User: The target is a DUF4177 domain-containing protein from Nocardioidaceae: MHDYGERIVEAAPDAVLEWLKTSAGSAGWTLLAVDDFGRGQHVTWVDAGDRSSRKAQLVAVVTPLDRGGCRVHLRER

The starting nanobody, numbered sequentially rather than by an antibody scheme, is: QVQLQESGGGLVQAGGSLRLSCAVSGSTSSILIMGWYRQAPGKQREFVASINNVGLALYRDSVKGRFTISRDNAKNTVYLQMNSLKPEDTAVYYCNAQKGLSFDDDSEDNYWGQGTQVTVSS

Backbone model:
């Protein structure tokens, strides 16, 4: 499990989400799910190139901030 | 190692334009994301714009519509076209390169330039 850290991004959560999806895709991750949990979104990807294992998942938690923008926390599990 | 060199900063009157460049050298294969951040005296560094390998840009809300980020992968260079500049855009502008998806500014996958000063007078 790797924690890729978190970042505050002063942009609309929907724009950040789209940017994350395309960035992860270009890094070789296949989108598995987008789950809305009321206070933000969980985005899950699987490593499309890992045919011998199904354990590698990339997970982003995108949390809107009251002042605008959002926090993005990214990890691999 | 990746090295970043910003250029194009300077003094400009409000309403004017500047174009920043960031030349990337060293081990530049697999750079995934390029971006611009800025820091004014006494303030925290803040996000300005970012562009990924498929060319999708993300902008800080306060600069959207005025600034344009672009990337020339053949030259390993990223640009920031800044139009309709305002005094509040005054800051040191830093280039950033990411080889991975790490969002930790201190990660080994994050590289930072030394910055270029942009000053917008009223």
């Amino acid at each position: 499990m790797h924690d890729y850290g978190e970042r505050i991004v002063e942009a609309a959560p929907d724009a950040v989400l789209e940017w994350l999806k395309t960035s992860a895709g270009s890094a070789g991750w296949t989108l598995l799910a987008v789950d809305d949990f009321g206070r933000g979104q969980h985005v899950t990807w699987v490593d499309a190139g890992d045919r011998s294992s199904r354990k590698a998942q990339l997970v982003a938690v995108v949390t809107p901030l009251d002042r605008g923008g959002c926090r993005v926390h990214l990890r691999e599990r | 190692q990746v090295q970043l060199q910003e250029s194009g900063g300077g003094l400009v009157q409000a309403g004017g334009s500047l174009r920043l460049s960031c030349a990337v050298s060293g081990s530049t294969s697999s750079i995934l994301i390029m971006g611009w951040y800025r820091q004014a005296p006494g303030k925290q560094r803040e996000f300005v714009a970012s562009i990924n390998n498929v060319g999708l840009a993300l902008y800080r809300d306060s600069v959207k519509g005025r600034f344009t980020i672009s990337r020339d992968n053949a030259k390993n260079t990223v640009y920031l076209q800044m139009n309709s500049l305002k005094p509040e855009d005054t800051a040191v502008y830093y280039c950033n390169a990411q080889k991975g998806l790490s969002f930790d500014d201190d990660s080994e996958d994050n590289y930072w330039g030394q910055g270029t000063q942009v000053t917008v007078s009223s």

Expert: Every structure and binding effect described here is a computational prediction, not a measurement.

User: The first candidate is A57T. The binder's Ala57, in CDR2, has no stable contact with the target. What happens?

Expert: Predicted binding is essentially unchanged, so the starting design remains the running best. Thr57 makes no lasting contact either.

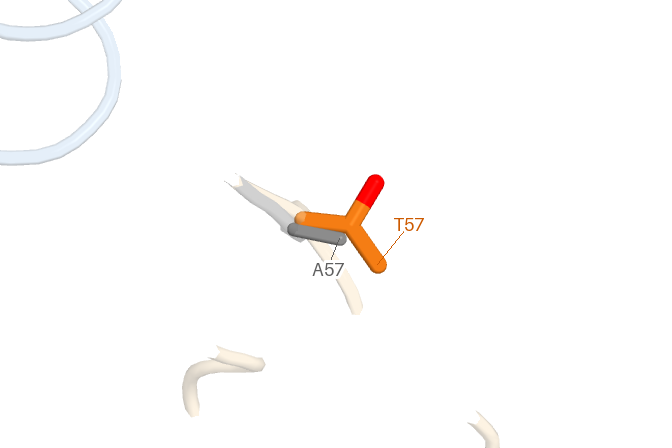
A57T, with no target residue near enough to draw; close-ups show old side chains in gray, new ones in orange and target residues in blue. In every panel, a dashed line is a polar contact in that particular model; a bond that most other predictions lack is treated as absent in the text.

User: What about I33T/L101A/F103S? Ile33 in CDR1 touches target Trp19. In CDR3, Leu101 meets target Tyr4, Ser23, Ala24 and Leu74, while Phe103 pairs backbones with Tyr4 and lies against Gly5, Glu6, Arg7, Val72 and Leu74.

Expert: This is a large predicted loss, with no reliable binding geometry. Stripping away so much hydrophobic surface is the likely cause, though no single replacement can be blamed.

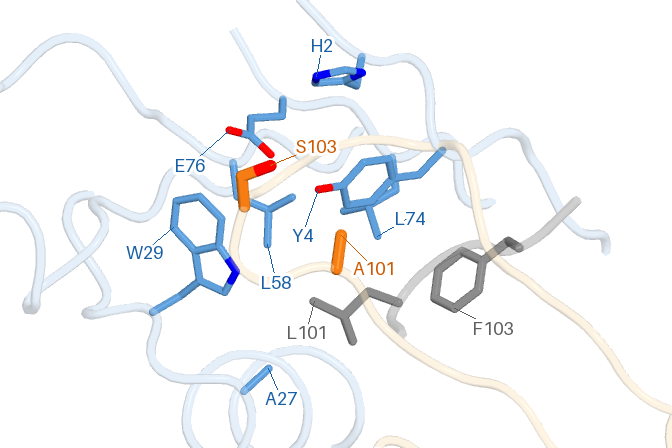
L101A/F103S overlaid on the earlier pose, with target Tyr4, Leu58 and Leu74.

User: And L32F/L56Y/F103Y? Leu32 in CDR1 touches target Ser26 and Ala27, Leu56 in CDR2 covers Glu18, Trp19 and Thr22, and Phe103 joins the Tyr4 backbone.

Expert: It scores below the running best. Phe32 meets target Ser23 and Ala27, and Tyr56 keeps the leucine's partners. Tyr103 gains a backbone hydrogen bond to Arg7 but loses the Tyr4 pairing, and binder Ser50 leaves Trp19. Those losses may explain the drop.

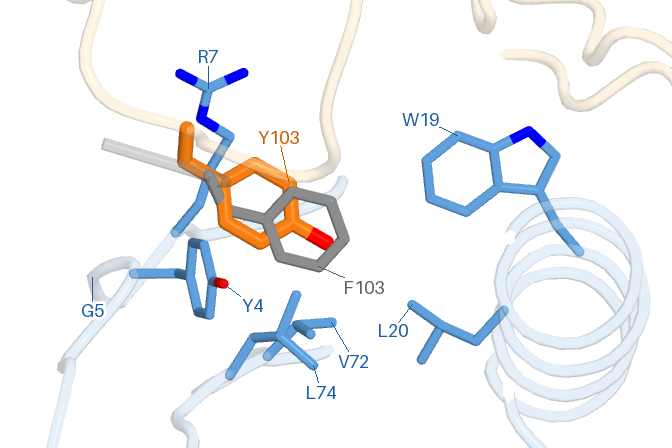
F103Y with target Tyr4, Arg7, Val72 and Leu74.

User: How does L58F fare? The binder's Leu58, in CDR2, nestles against target Ala11, Ala15, Val16 and Trp19.

Expert: Predicted binding is much weaker, and the complex cannot be placed with confidence. Phenylalanine is also hydrophobic, so the problem is probably fitting its broad, rigid ring.

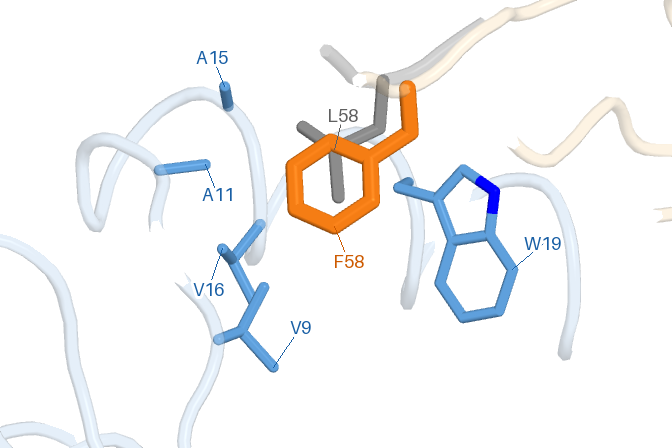
L58F with target Ala11, Ala15, Val16 and Trp19.

User: What does F103E do? Phe103 lies along the target's strand from Tyr4 to Arg7 and reaches Val72 and Leu74.

Expert: It makes a far poorer predicted binder, with an uncertain pose. Glutamate could in principle pair with Arg7, but it probably cannot make up for the ring's packing on nonpolar Val72 and Leu74.

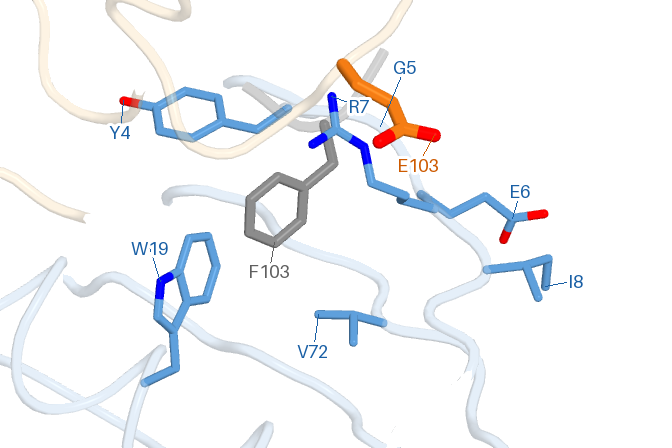
F103E overlaid on the earlier pose, with target Tyr4, Arg7 and Val72.

User: And L58I, replacing the leucine that meets target Ala11, Ala15, Val16 and Trp19?

Expert: It scores about level with the running best and is not kept. Ile58 contacts only Ala15 and Trp19, yet an aliphatic side chain of leucine's size seems to suffice.

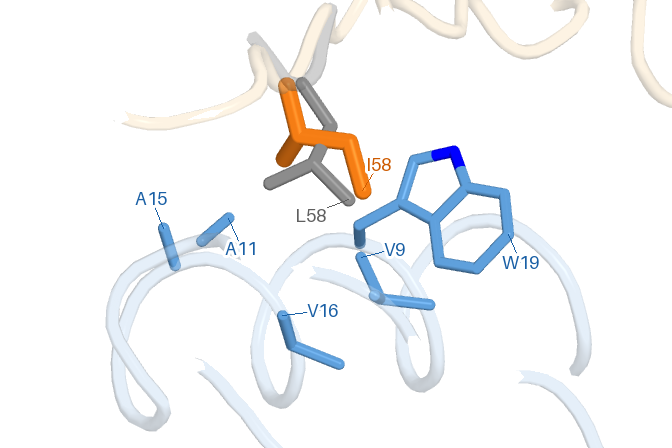
L58I with target Ala15, Val16 and Trp19.

User: Next is L32Y/S50R/F103L. Leu32 touches target Ser26 and Ala27, Ser50 in CDR2 touches Trp19, and Phe103 covers Val72 and Leu74.

Expert: The predicted loss is large, and no dependable pose emerges. Arginine may crowd Trp19, or leucine may underfill the ring's space, but the effects cannot be separated.

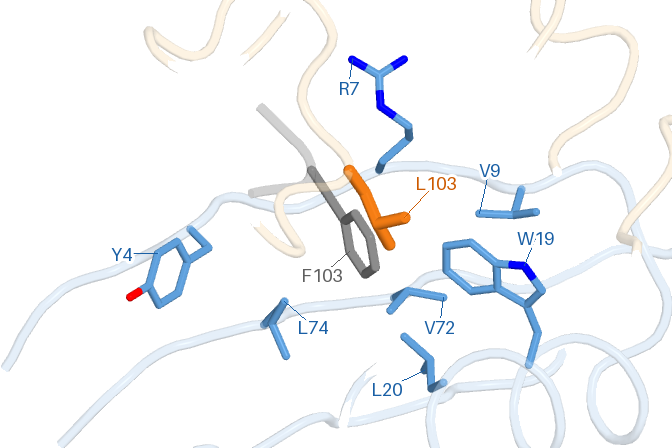
F103L with target Arg7, Val72 and Leu74.

User: What about L58H, where the binder's leucine rests on target Ala11, Ala15, Val16 and Trp19?

Expert: It scores far below the running best, without a trustworthy pose. With isoleucine tolerated and both rings disfavored, this site appears to need an aliphatic shape. Histidine's polarity may add to the mismatch.

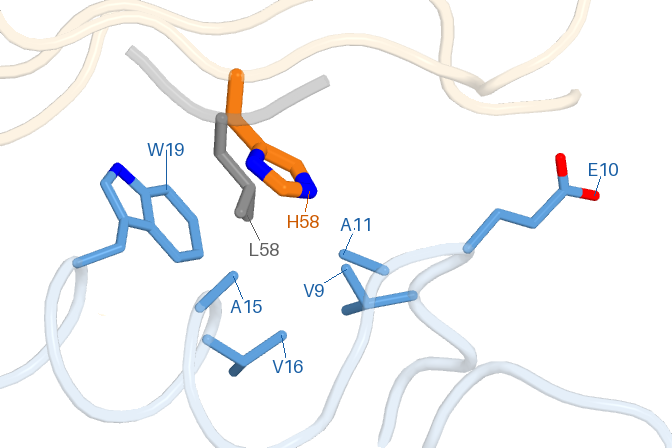
L58H with target Ala11, Ala15, Val16 and Trp19.

User: Does M34T matter? Met34 in CDR1 makes no persistent target contact.

Expert: Predicted binding stays about the same, and the running best stands. Thr34 does not engage the target either. This position usually points into a nanobody's core.

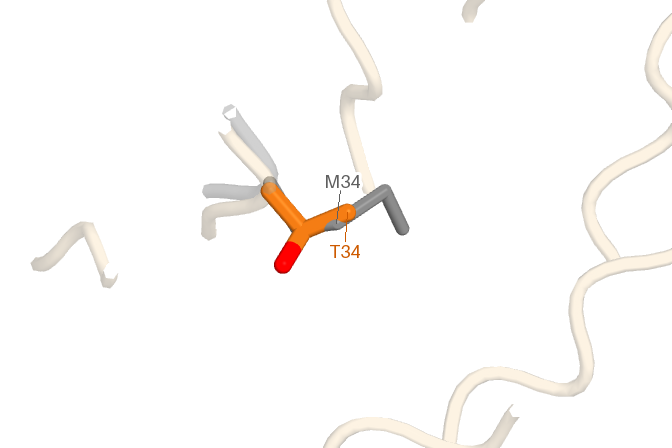
M34T, with no target residue close enough to draw.

User: And I33Y/L56P/F103Y? Ile33 and Leu56 both touch target Trp19, Leu56 also meets Glu18 and Thr22, and Phe103 pairs with Tyr4.

Expert: Predicted binding is far weaker, and the placement is unreliable. Proline could distort CDR2 and either tyrosine could crowd its site, but none is tested alone.

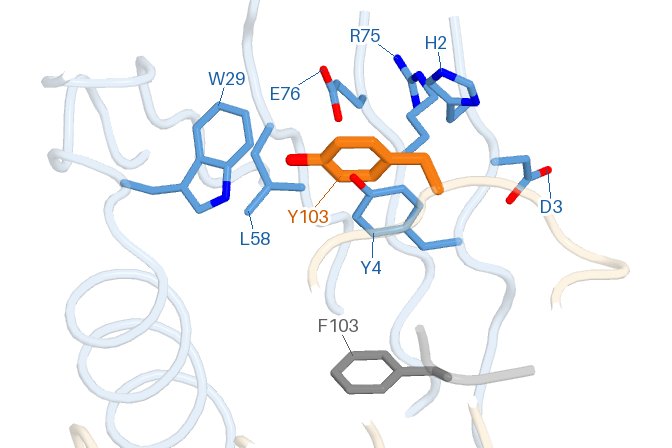
F103Y overlaid on the earlier pose, with target Tyr4, Trp29 and Glu76.

User: What does L32G do to the leucine's contact with target Ser26 and Ala27?

Expert: The candidate is a poorer predicted binder. Gly32 has no side chain and no stable target contact. Covering the end of this helix probably helps, and glycine may also loosen CDR1.

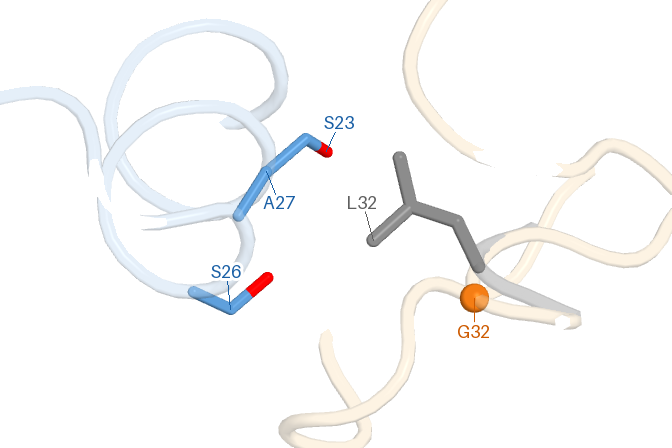
L32G with target Ser23, Ser26 and Ala27.

User: How about S50M? The binder's Ser50 sits against target Trp19.

Expert: Predicted binding is stronger, and this becomes the running best. Met50 still touches Trp19, and its longer, flexible, nonpolar chain likely covers the indole ring better. Binder Leu56 gains a backbone hydrogen bond to Trp19 and Ser102 settles against Tyr4, while Leu32 loses target Ser26 and Leu101 loses Ser23.

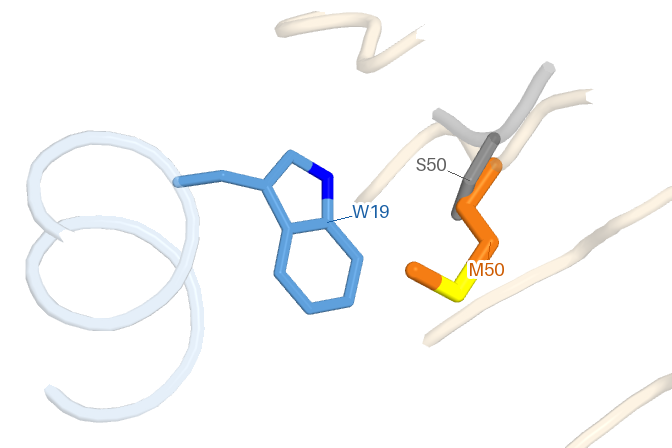
S50M with target Trp19.

User: Next is Y59H/S102D. Tyr59 in CDR2 only grazes target Glu10 and Ala11. Ser102 in CDR3 touches Tyr4 and hydrogen-bonds to its backbone.

Expert: This scores above the running best, so both replacements carry forward. His59 stays peripheral, and Asp102 rests on Tyr4 without the hydrogen bond. Binder Asn110 now hydrogen-bonds to target Arg7, and Leu101 regains Ser23 but loses Leu74. These contacts do not clearly explain the gain.

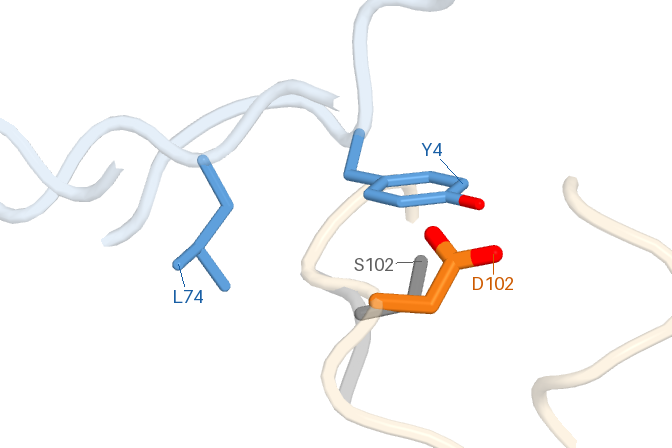
S102D with target Tyr4 and Leu74.

User: What does A57T do in this background, where Ala57 just brushes target Trp19?

Expert: There is no appreciable predicted gain or loss, so it is not adopted. Thr57 stays just as marginal to Trp19.

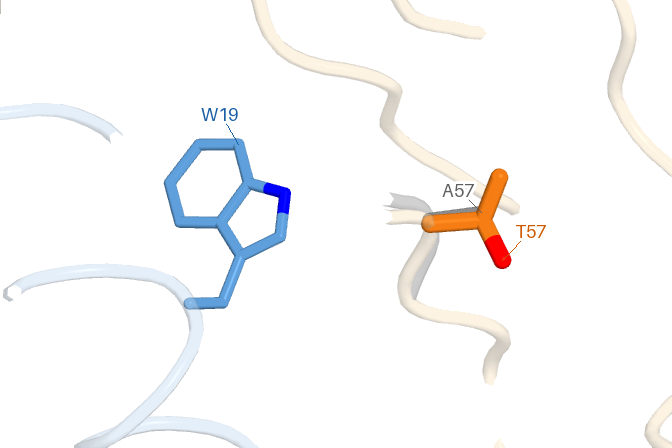
A57T with target Trp19.

User: And L56K/A57T/N96E? Leu56 touches target Trp19 and Thr22, with a backbone hydrogen bond to Trp19. Ala57 skims Trp19, and Asn96 in CDR3 hardly reaches Arg7.

Expert: It is a better predicted binder and becomes the running best, with all three replacements. Glu96 forms a salt bridge with target Arg7. Binder Trp112 and the Phe103 backbone also engage Arg7, while Asn110 lets go. Lys56 keeps the Trp19 contacts but loses Thr22, and Thr57 remains marginal. The charge pairing is a plausible cause, though it is not isolated.

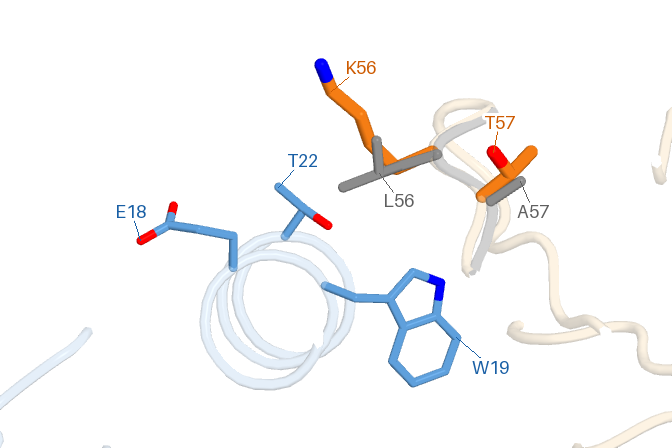
L56K/A57T with target Glu18, Trp19 and Thr22.

User: What about I33L/E96S/F103Y? Ile33 touches target Trp19, Glu96 pairs with Arg7, and Phe103 bonds through its backbone to Tyr4 and Arg7 while covering Val72 and Leu74.

Expert: The predicted loss is large, and the binder shifts position. Leu33 keeps Trp19, but Ser96 offers Arg7 only a hydrogen bond, and Tyr103 leaves its site to graze target Asp47. Binder Tyr37 loses its bond to Arg7 and Asp61 its bond to Glu10. New backbone bonds at target Ile8 and Glu10 apparently cannot compensate.

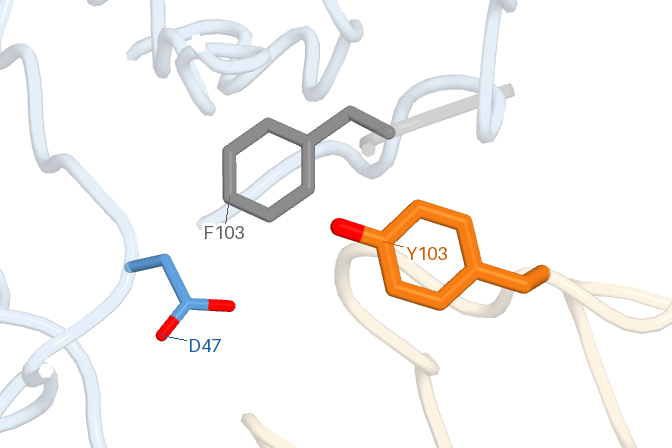
F103Y with target Asp47, the earlier binder overlaid on the new pose.

User: And H59F/E96L/L101I? His59 skirts target Glu10 and Ala11, Glu96 pairs with Arg7, and Leu101 contacts target Ser23, Ala24, Leu58 and Leu74.

Expert: It scores far below the running best. Phe59 stays peripheral, Leu96 scarcely reaches Arg7, and binder Trp112 loses that arginine too. Ile101 retains only Ala24 and Leu74. The missing salt bridge and thinner packing may both contribute.

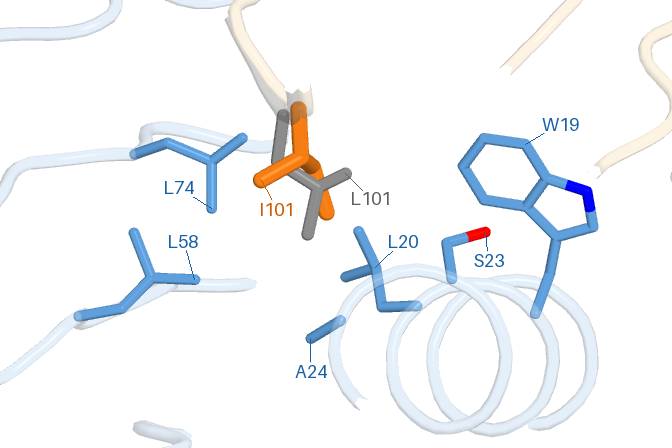
L101I with target Ser23, Ala24, Leu58 and Leu74.

User: What does N52L do? Asn52 in CDR2 lies against target Trp19 and Ser23 and hydrogen-bonds to Thr22 and Ser23.

Expert: Predicted binding is much weaker, with no convincing pose. Leucine is similar in size, but its side chain cannot hydrogen-bond, which suggests that these helix hydroxyls need a polar partner.

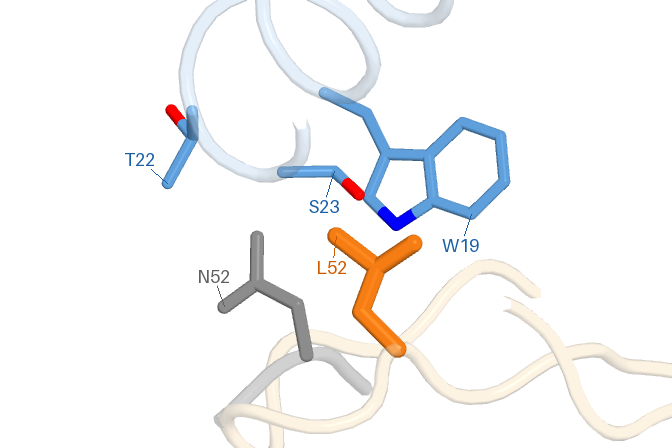
N52L with target Trp19, Thr22 and Ser23.

User: Which design is best overall?

Expert: The one carrying S50M/L56K/A57T/Y59H/N96E/S102D is a far better predicted binder than the start, with a confidently modelled interface. Its sequence is: QVQLQESGGGLVQAGGSLRLSCAVSGSTSSILIMGWYRQAPGKQREFVAMINNVGKTLHRDSVKGRFTISRDNAKNTVYLQMNSLKPEDTAVYYCEAQKGLDFDDDSEDNYWGQGTQVTVSS

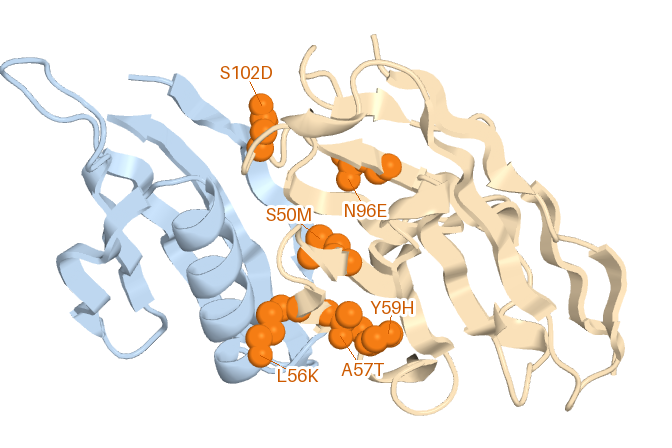
The final complex, with the target pale blue, the binder pale orange and side chains that differ from the start as orange spheres.

User: What does this target want from a binder?

Expert: The predictions favor nonpolar cover around target Trp19, supplied by binder Ile33, Met50 and an aliphatic residue at 58, either leucine or isoleucine. Along the same helix, they favor a hydrogen-bonding Asn52 facing Thr22 and Ser23, and a side chain such as Leu32 over Ala27.

In CDR3, they favor Leu101 and Phe103 against the hydrophobic surface around target Leu74, with the backbones of Phe103 and Asp104 bonded to Tyr4. Target Arg7 appears to suit acidic partners, here Glu96 and Asp105, although the evidence for Glu96 comes from combined replacements. The binder's framework Arg60 pairs with target Glu10 but is never varied.

The predictions argue against phenylalanine or histidine at binder position 58, leucine at 52, glycine at 32 and glutamate at 103. Every candidate that replaces Phe103 is a poorer predicted binder, though most carry other changes too. Threonine at 34 or 57 makes little predicted difference.